Changing a nanobody against an acyl-CoA thioesterase

The target is an acyl-CoA thioesterase from Alphaproteobacteria.

Target sequence: MNAPLISQRPRAGCFSTPIFPAQANHYGTLFAGEALSLMSRAAVLAAAEHAAGDVVMAACSGITFKAPVRVGDVLHLSARVVRSGRASLTVHVEGCAGALGRQETSPVLDGLFQMVAVDADGRPRPISLKGSSHREVA

Starting nanobody (VHH), numbered sequentially along the chain: EVQLVESGGGLVQAGGSLGLSCSASGLIFSDQIMGWYRQAPGKQREFVARIGPLGQTFYADTVKGRFTISRDNAKNTVYLQMNSLKPEDTAVYYCSSVNLDLDEYWGQGTLVTVSS

Folding the sequences together gives this model.
């Protein structure tokens, strides 16, 4: 496989992290609040890349914890902008997890995040579909 | 119909405090980015503070540390607590609202006078 794989960039909001004891309860299960924090980070990264600038979160909905995530698992998060308005974005975040060093993973997290593109003063701004003259959109 | 109604303006001595409120109707308040602007006599309207739907706050440098914006979504109300007031803070203060479609609404304003 040549140039297409090298020329493609991973989407912002797609990352993997091991789960450490500080993120888990005494049963070794990832706290729901920690899971939401990680999903929110994925959503912000995807939205900020799409909007080419700062974003704020307005809401989240449909948050599902499909299965426990345990200390020693690797959590793989994937965020994708699924709807875009003038200043608003809906980001779908999925998570899957599996034991460290194993290839098998299963779905563990799902949710929708409503984001708003803003300027430095927090004012909603239009999302440009152009870069400096043309901007890439996801 | 969208209405933004400011209250709480008045006369206060320098160094004092004053709280403004803005009641909103005719809109889905939880979706709004709410803000305060001010206009001193003979000057252009300037940004003071803004608060996002989940309580994210933004301030003009001239008011940072002295003013606090907050919101109560149950009451459809945004607040501006103004402390350590200076004569330079004398202005008409306007409430603003911007929705996710970039529709923008303004109140009629409330006068704040800070005497030396």
């Amino acid at each position: 496989m040549n140039a297409p794989l090298i020329s493609q960039r991973p989407r912002a909001g797609c990352f993997s992290t091991p789960i450490f004891p500080a993120q888990a309860n005494h049963y070794g299960t990832l706290f729901a609040g920690e899971a939401l924090s990680l999903m929110s980070r994925a959503a912000v990264l995807a939205a900020a890349e799409h909007a080419a600038g700062d974003v704020v979160m307005a809401a989240c909905s449909g948050i599902t914890f499909k299965a426990p995530v345990r200390v020693g698992d690797v959590l793989h998060l994937s965020a994708r902008v699924v709807r875009s308005g003038r200043a608003s974005l809906t980001v779908h975040v999925e998570g899957c997890a599996g034991a460290l060093g194993r290839q098998e993973t299963s779905p563990v997290l799902d949710g929708l995040f409503q984001m708003v593109a803003v300027d430095a003063d927090g004012r909603p701004r239009p999302i440009s579909l152009k870069g400096s003259s043309h901007r890439e959109v996801a | 119909e969208v209405q933004l109604v400011e209250s709480g303006g008045g006369l206060v001595q320098a160094g004092g405090s004053l709280g403004l409120s803005c009641s909103a109707s005719g809109l889905i308040f939880s979706d709004q980015i709410m803000g305060w602007y001010r206009q001193a006599p003979g000057k252009q309207r300037e940004f003071v503070a803004r608060i996002g739907p989940l309580g994210q706050t933004f301030y003009a440098d001239t008011v940072k540390g002295r003013f606090t914006i907050s919101r109560d979504n149950a009451k459809n109300t945004v607040y501006l607590q103004m402390n350590s007031l200076k004569p330079e803070d004398t202005a008409v203060y306007y409430c603003s609202s911007v929705n996710l479609d970039l529709d923008e609404y303004w109140g009629q304003g409330t006068l704040v006078t800070v005497s030396s």

All structures and binding outcomes here are computational predictions, and none comes from an experiment.

Round 1. The starting binder, our first baseline, is changed by R50K/P53Y/L100Y/L102Y, and what follows is a large loss of predicted binding. In the baseline's CDR2, R50 hydrogen-bonds to the backbone of target D121, and P53 rests on target A58. In CDR3, L100 lies against target S88 and V116, and L102 against target R86, A87 and P124 to P126. The variant cannot be placed reliably on the target. Three bulky tyrosines may crowd the interface, but this round cannot separate their effects from that of the lysine.

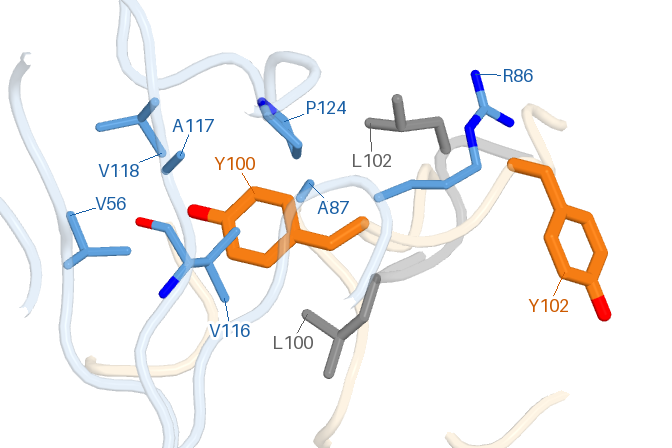
L100Y/L102Y laid onto the baseline pose near target R86, V116 and P124, with old side chains gray, new ones orange and target residues blue. Each close-up shows one of several predicted models, with close polar atoms joined by dashes; some don't hold up in repeat predictions, and the text doesn't count them.

Round 2. If you make L102D in this binder, predicted binding goes down sharply. Binder L102 spans two target loops, touching R86 and A87 in one and P124, R125 and P126 in the other. Aspartate might look like a natural partner for those arginines, yet no convincing complex emerges. The site probably favors a nonpolar side chain that can lie against proline rings and the aliphatic stems of arginines.

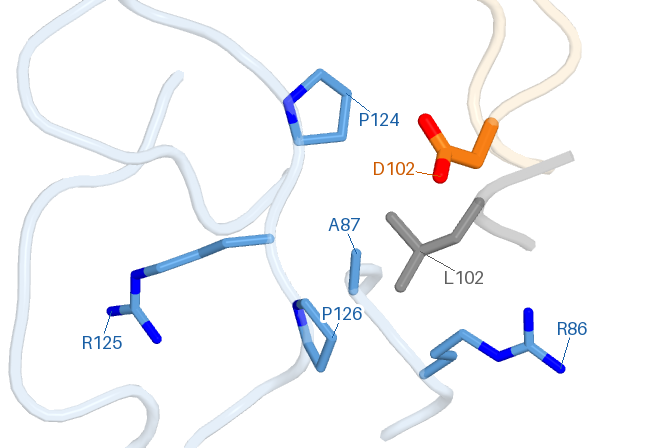
L102D among target R86, A87, P124, R125 and P126.

Round 3. In terms of predicted binding, I33A/L54M/L100F/E104R is a large step backward from the baseline. Binder I33 normally touches target P124, L54 covers target M57 and A58, L100 meets target S88 and V116, and E104 forms a salt bridge with target R123. The variant has no dependable pose. Reversing the charge at 104 could turn attraction into repulsion, and alanine at 33 offers less packing surface, but no single change can be blamed.

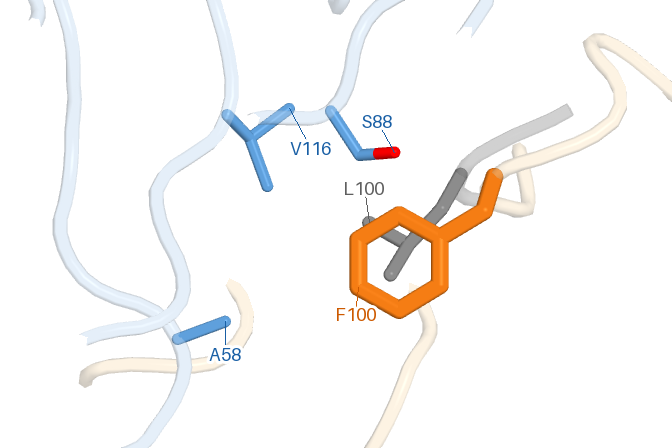
L100F laid onto the baseline pose beside target A58, S88 and V116.

Round 4. Here R50K/L102Y greatly lowers predicted binding. These changes, a subset of round 1, are enough to leave the binding mode uncertain. Lysine may fail to reproduce the bond from binder R50 to the target D121 backbone, or tyrosine may fit poorly where binder L102 lies between the target's R86 and P124 loops. Both could be true.

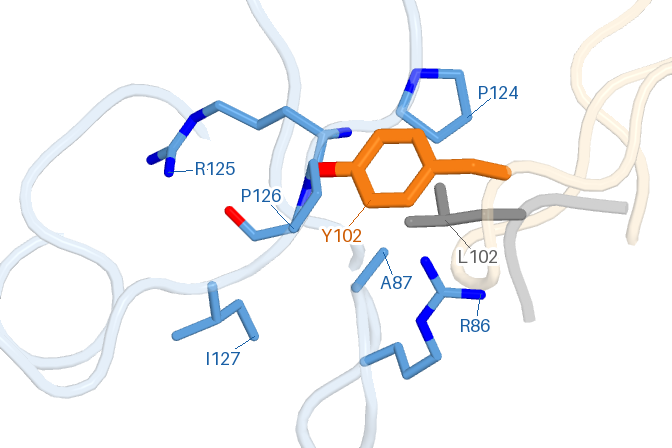
L102Y laid onto the baseline pose near target R86, A87 and P124 to I127.

Round 5. For the binder in complex with the target, F58H is predicted to be a strongly affinity-reducing change. Binder F58 lies against target V56, D121 and G122, whereas the histidine variant finds no reliable placement. Histidine keeps a flat ring but is smaller and more polar, which suggests that this patch needs a broad nonpolar face.

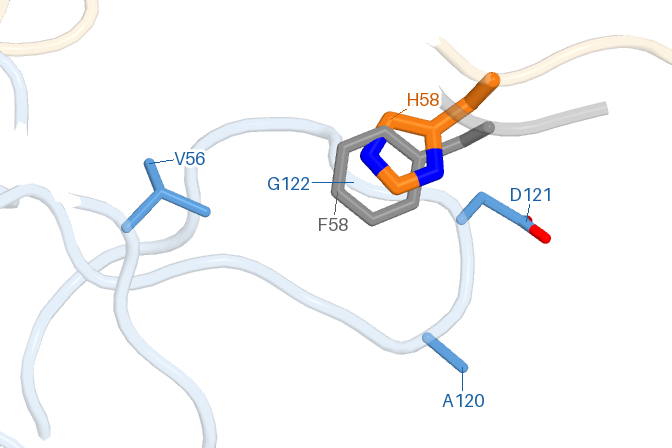
F58H beside target V56, A120, D121 and G122.

Round 6. Let's talk about R50K alone. It badly hurts predicted binding. Binder R50 bonds to the target D121 backbone and runs along target G122 and R123, despite the nearby like charge of R123. Lysine keeps the charge, yet the complex becomes ill-defined, so arginine's reach and flat, hydrogen-bonding guanidinium group probably matter. This change could account for rounds 1 and 4 by itself, leaving their tyrosines unjudged.

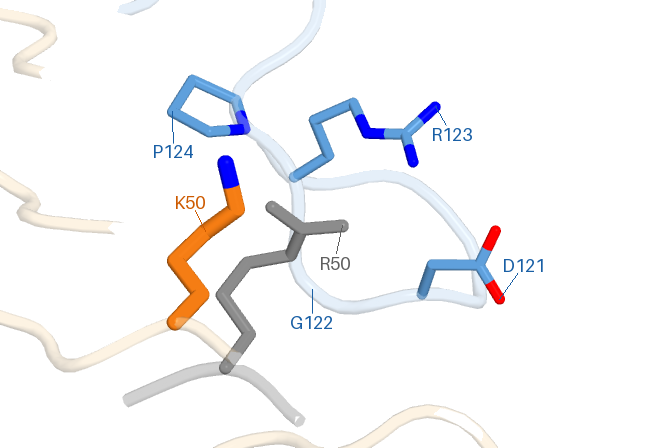
R50K next to target D121, G122, R123 and P124.

Round 7. The binder is changed by F58I, and the computed result is severely impaired binding. No trustworthy pose shows isoleucine taking over the ring's contacts with target V56, D121 and G122. Hydrophobicity alone therefore seems insufficient: a short, branched side chain probably cannot cover the loop backbone as a flat ring can.

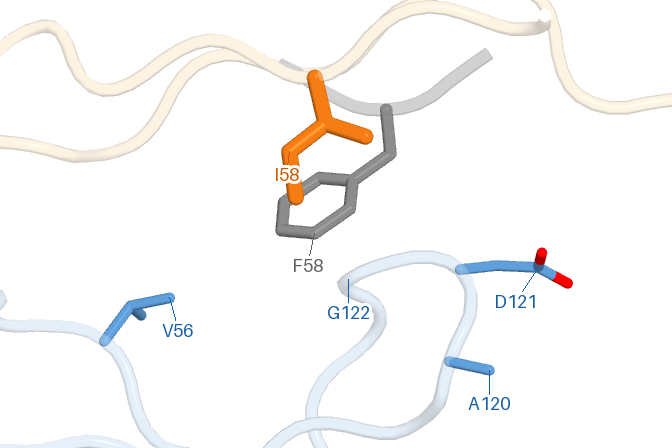
F58I with target V56, A120, D121 and G122.

Round 8. If you make Q56F, expected binding drops steeply. Binder Q56 touches target V56 and hydrogen-bonds to the backbone of target M57, in a strand. Phenylalanine's side chain cannot make that bond, and it adds rigid bulk. Either may contribute, but the variant's pose is too uncertain to tell.

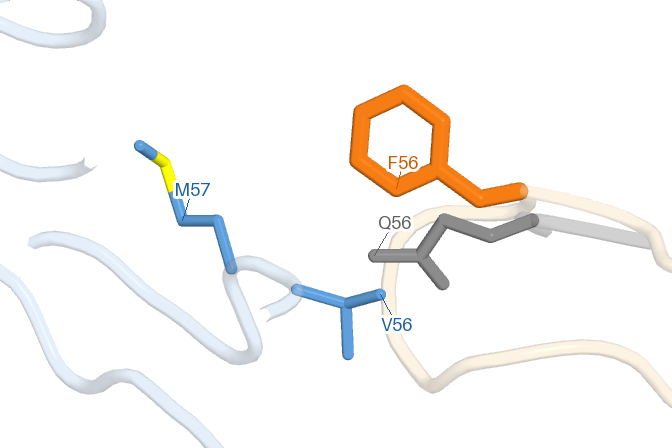
Binder Q56F beside target V56 and M57.

Round 9. In terms of predicted binding, L100N is probably a step backward from the baseline. Binder L100 sits against target S88 and V116, and the asparagine variant has no well-defined position on the target. A polar amide may be a poor neighbor for the valine, although the doubt in the outcome makes that explanation tentative.

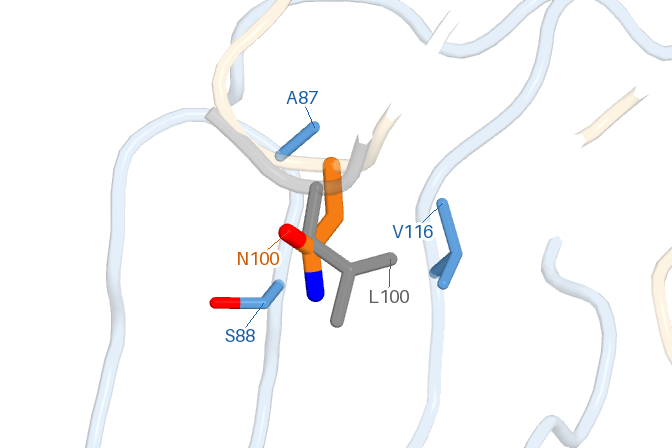
L100N near target A87, S88 and V116.

Round 10. Here R50Y lowers modelled binding by a wide margin. The arginine's contacts along target D121 to R123 give way to an unresolved binding mode. Tyrosine is flat and can donate a hydrogen bond, but it serves no better as a stand-in than lysine does. The loop appears to favor arginine's particular geometry.

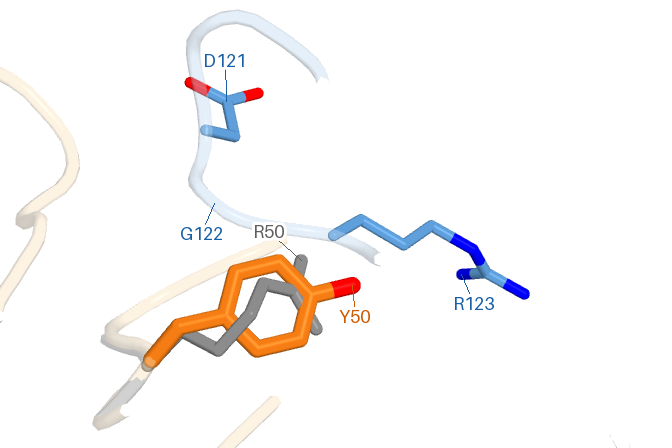
R50Y laid onto the baseline pose by target D121, G122 and R123.

Round 11. In the modelled complex, F58W is a strongly affinity-enhancing change. Binder W58 touches target V56, D121 and G122, just as phenylalanine does. With the partners unchanged, the gain plausibly comes from a larger ring covering the same patch more fully, which also fits the losses with histidine and isoleucine. F58W is carried forward in the new baseline.

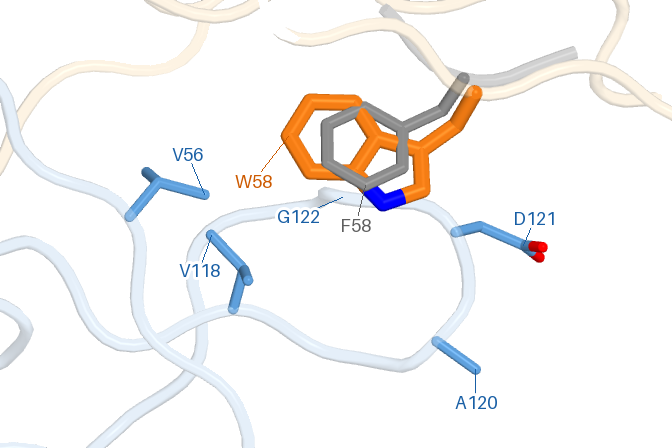
F58W with target V56, V118, A120, D121 and G122.

Round 12. Let's talk about I33D/R50E/P53F/E104Y. It does heavy damage to predicted binding. The set puts a charge where binder I33 meets target P124 and enlarges the residue next to target A58. It also removes both the arginine that bonds to target D121 and the glutamate that pairs with target R123. No credible pose remains, and the contributions cannot be untangled.

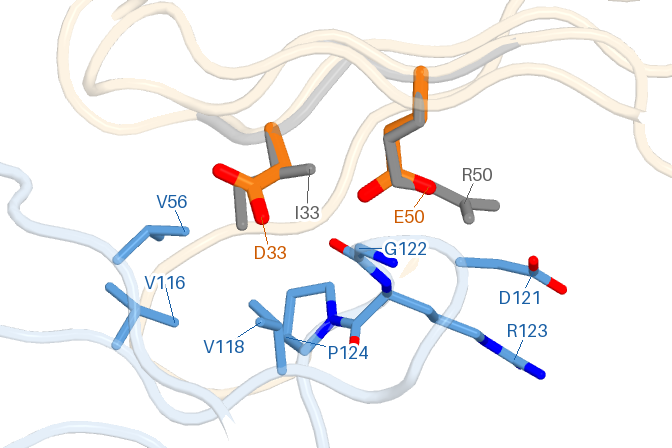
I33D/R50E laid onto the baseline pose near target V56, V118 and D121 to P124.

Round 13. The binder is changed by N99D/L100A, and what follows is enhanced predicted binding. Binder position 99 only grazes target P124, before and after. A100 keeps the leucine's contacts with target S88 and V116 and gains a backbone-to-backbone hydrogen bond with target A87. A smaller side chain may let CDR3 settle closer, although neither change is tested alone. Both join the baseline.

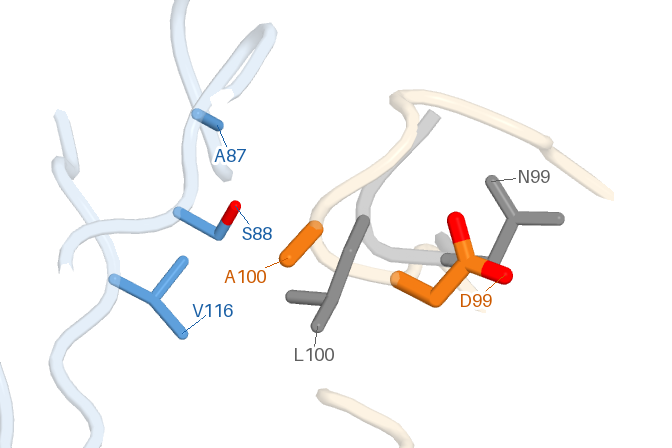
N99D/L100A near target A87, S88 and V116.

Round 14. If you make I28K/F29R/I33F/V98I, predicted binding goes up. Binder I33 reaches only target P124, while F33 also meets target V56, V116 and V118, a nonpolar cluster well suited to a phenyl ring. Binder I98 keeps target P124 and adds R123. Binder positions 28 and 29 make no lasting contact in either form. Elsewhere, binder Q56 loses its packing with target V56, and binder L102 with target A87. The added packing plausibly outweighs those losses, but the credit belongs to the set, and all four changes enter the baseline.

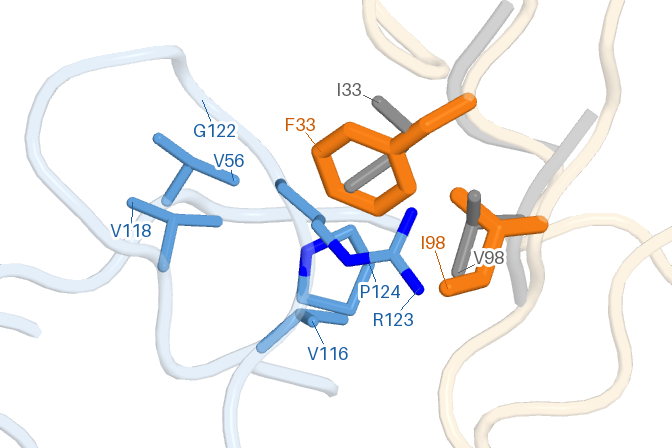
I33F/V98I among target V56, V116, V118, R123 and P124.

Round 15. In terms of computed binding, P53L is a step backward from the baseline. Binder P53 rests against target A58, whereas leucine, though larger, only brushes it. Proline's compact ring may fit better or help hold CDR2 in shape. Binder L102 regains contact with target A87, but this evidently does not compensate, and the proline stays.

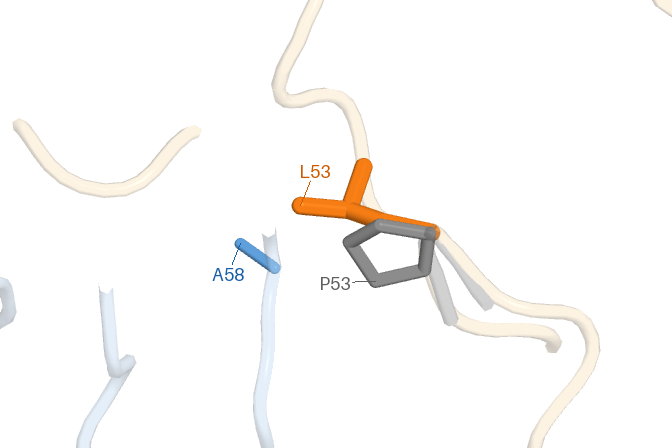
P53L beside target A58.

Round 16. Here S30N keeps predicted binding about steady. Binder S30, in CDR1, has no persistent contact with the target, and asparagine merely skims target A58 and A59. Such a glancing touch at the rim seems to add little, and the baseline keeps its serine.

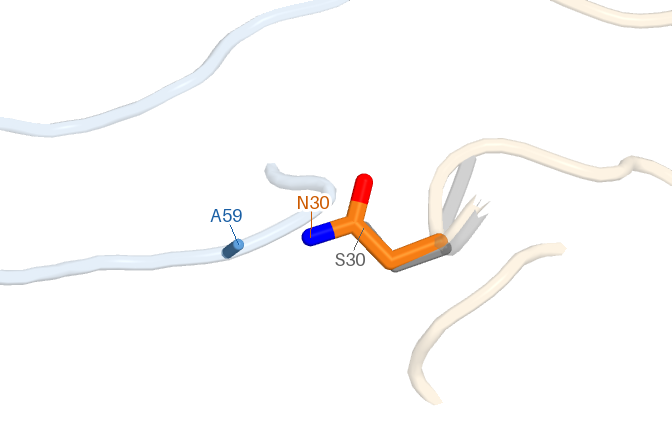
S30N near target A59.

Round 17. In the modelled complex, F33L/P53I/L54F/A100S is an affinity-reducing set of changes. Binder L33 keeps target P124 but loses V56, V116 and V118. Binder I53 still meets target A58, F54 adds target A59 to M57 and A58, and S100 preserves the alanine's contacts, including the backbone bond to target A87. Binder Q56, though unchanged, loses its bond to target M57. That loss and the uncovered valines are likely causes, but neither is isolated, and the set is dropped.

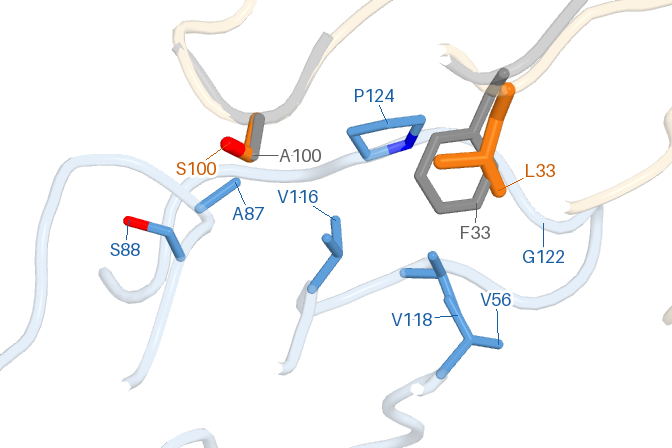
F33L/A100S with target V56, A87, S88, V116, V118 and P124.

The best design is the baseline from round 14. It carries I28K/F29R/I33F/F58W/V98I/N99D/L100A, has a confidently modelled interface, and is predicted to bind far better than the starting nanobody.

Final sequence: EVQLVESGGGLVQAGGSLGLSCSASGLKRSDQFMGWYRQAPGKQREFVARIGPLGQTWYADTVKGRFTISRDNAKNTVYLQMNSLKPEDTAVYYCSSIDADLDEYWGQGTLVTVSS

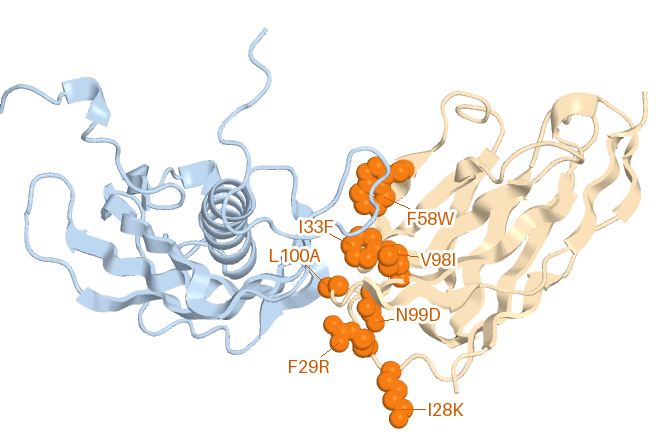
The whole final complex, with the target pale blue, the binder pale orange and side chains that differ from the start as orange spheres.

Against this target, the predictions favor broad aromatic side chains at two binder positions: tryptophan at 58, over target V56, D121 and G122, and phenylalanine at 33, against the target's valine cluster and P124. The evidence is firmer for W58, whose gain is seen in isolation. Along the target loop from D121 to P126, the favored design keeps binder R50 for its hydrogen bond to the backbone, E104 for its salt bridge, and F47, I98 and L102 for nonpolar packing. Binder P53, L54 and Q56 hold the target strand at M57 and A58. A small residue at binder position 100 appears to suit backbone bonding to target A87, next to the backbone bond from binder D101 to target R86.

The predictions argue against lysine or tyrosine at binder position 50, smaller side chains at 58, phenylalanine at 56, leucine at 53, aspartate at 102 and, less certainly, asparagine at 100. They also caution against choosing by charge alone, since neither keeping the charge at 50 nor complementing the target's arginines at 102 preserves the modelled interface.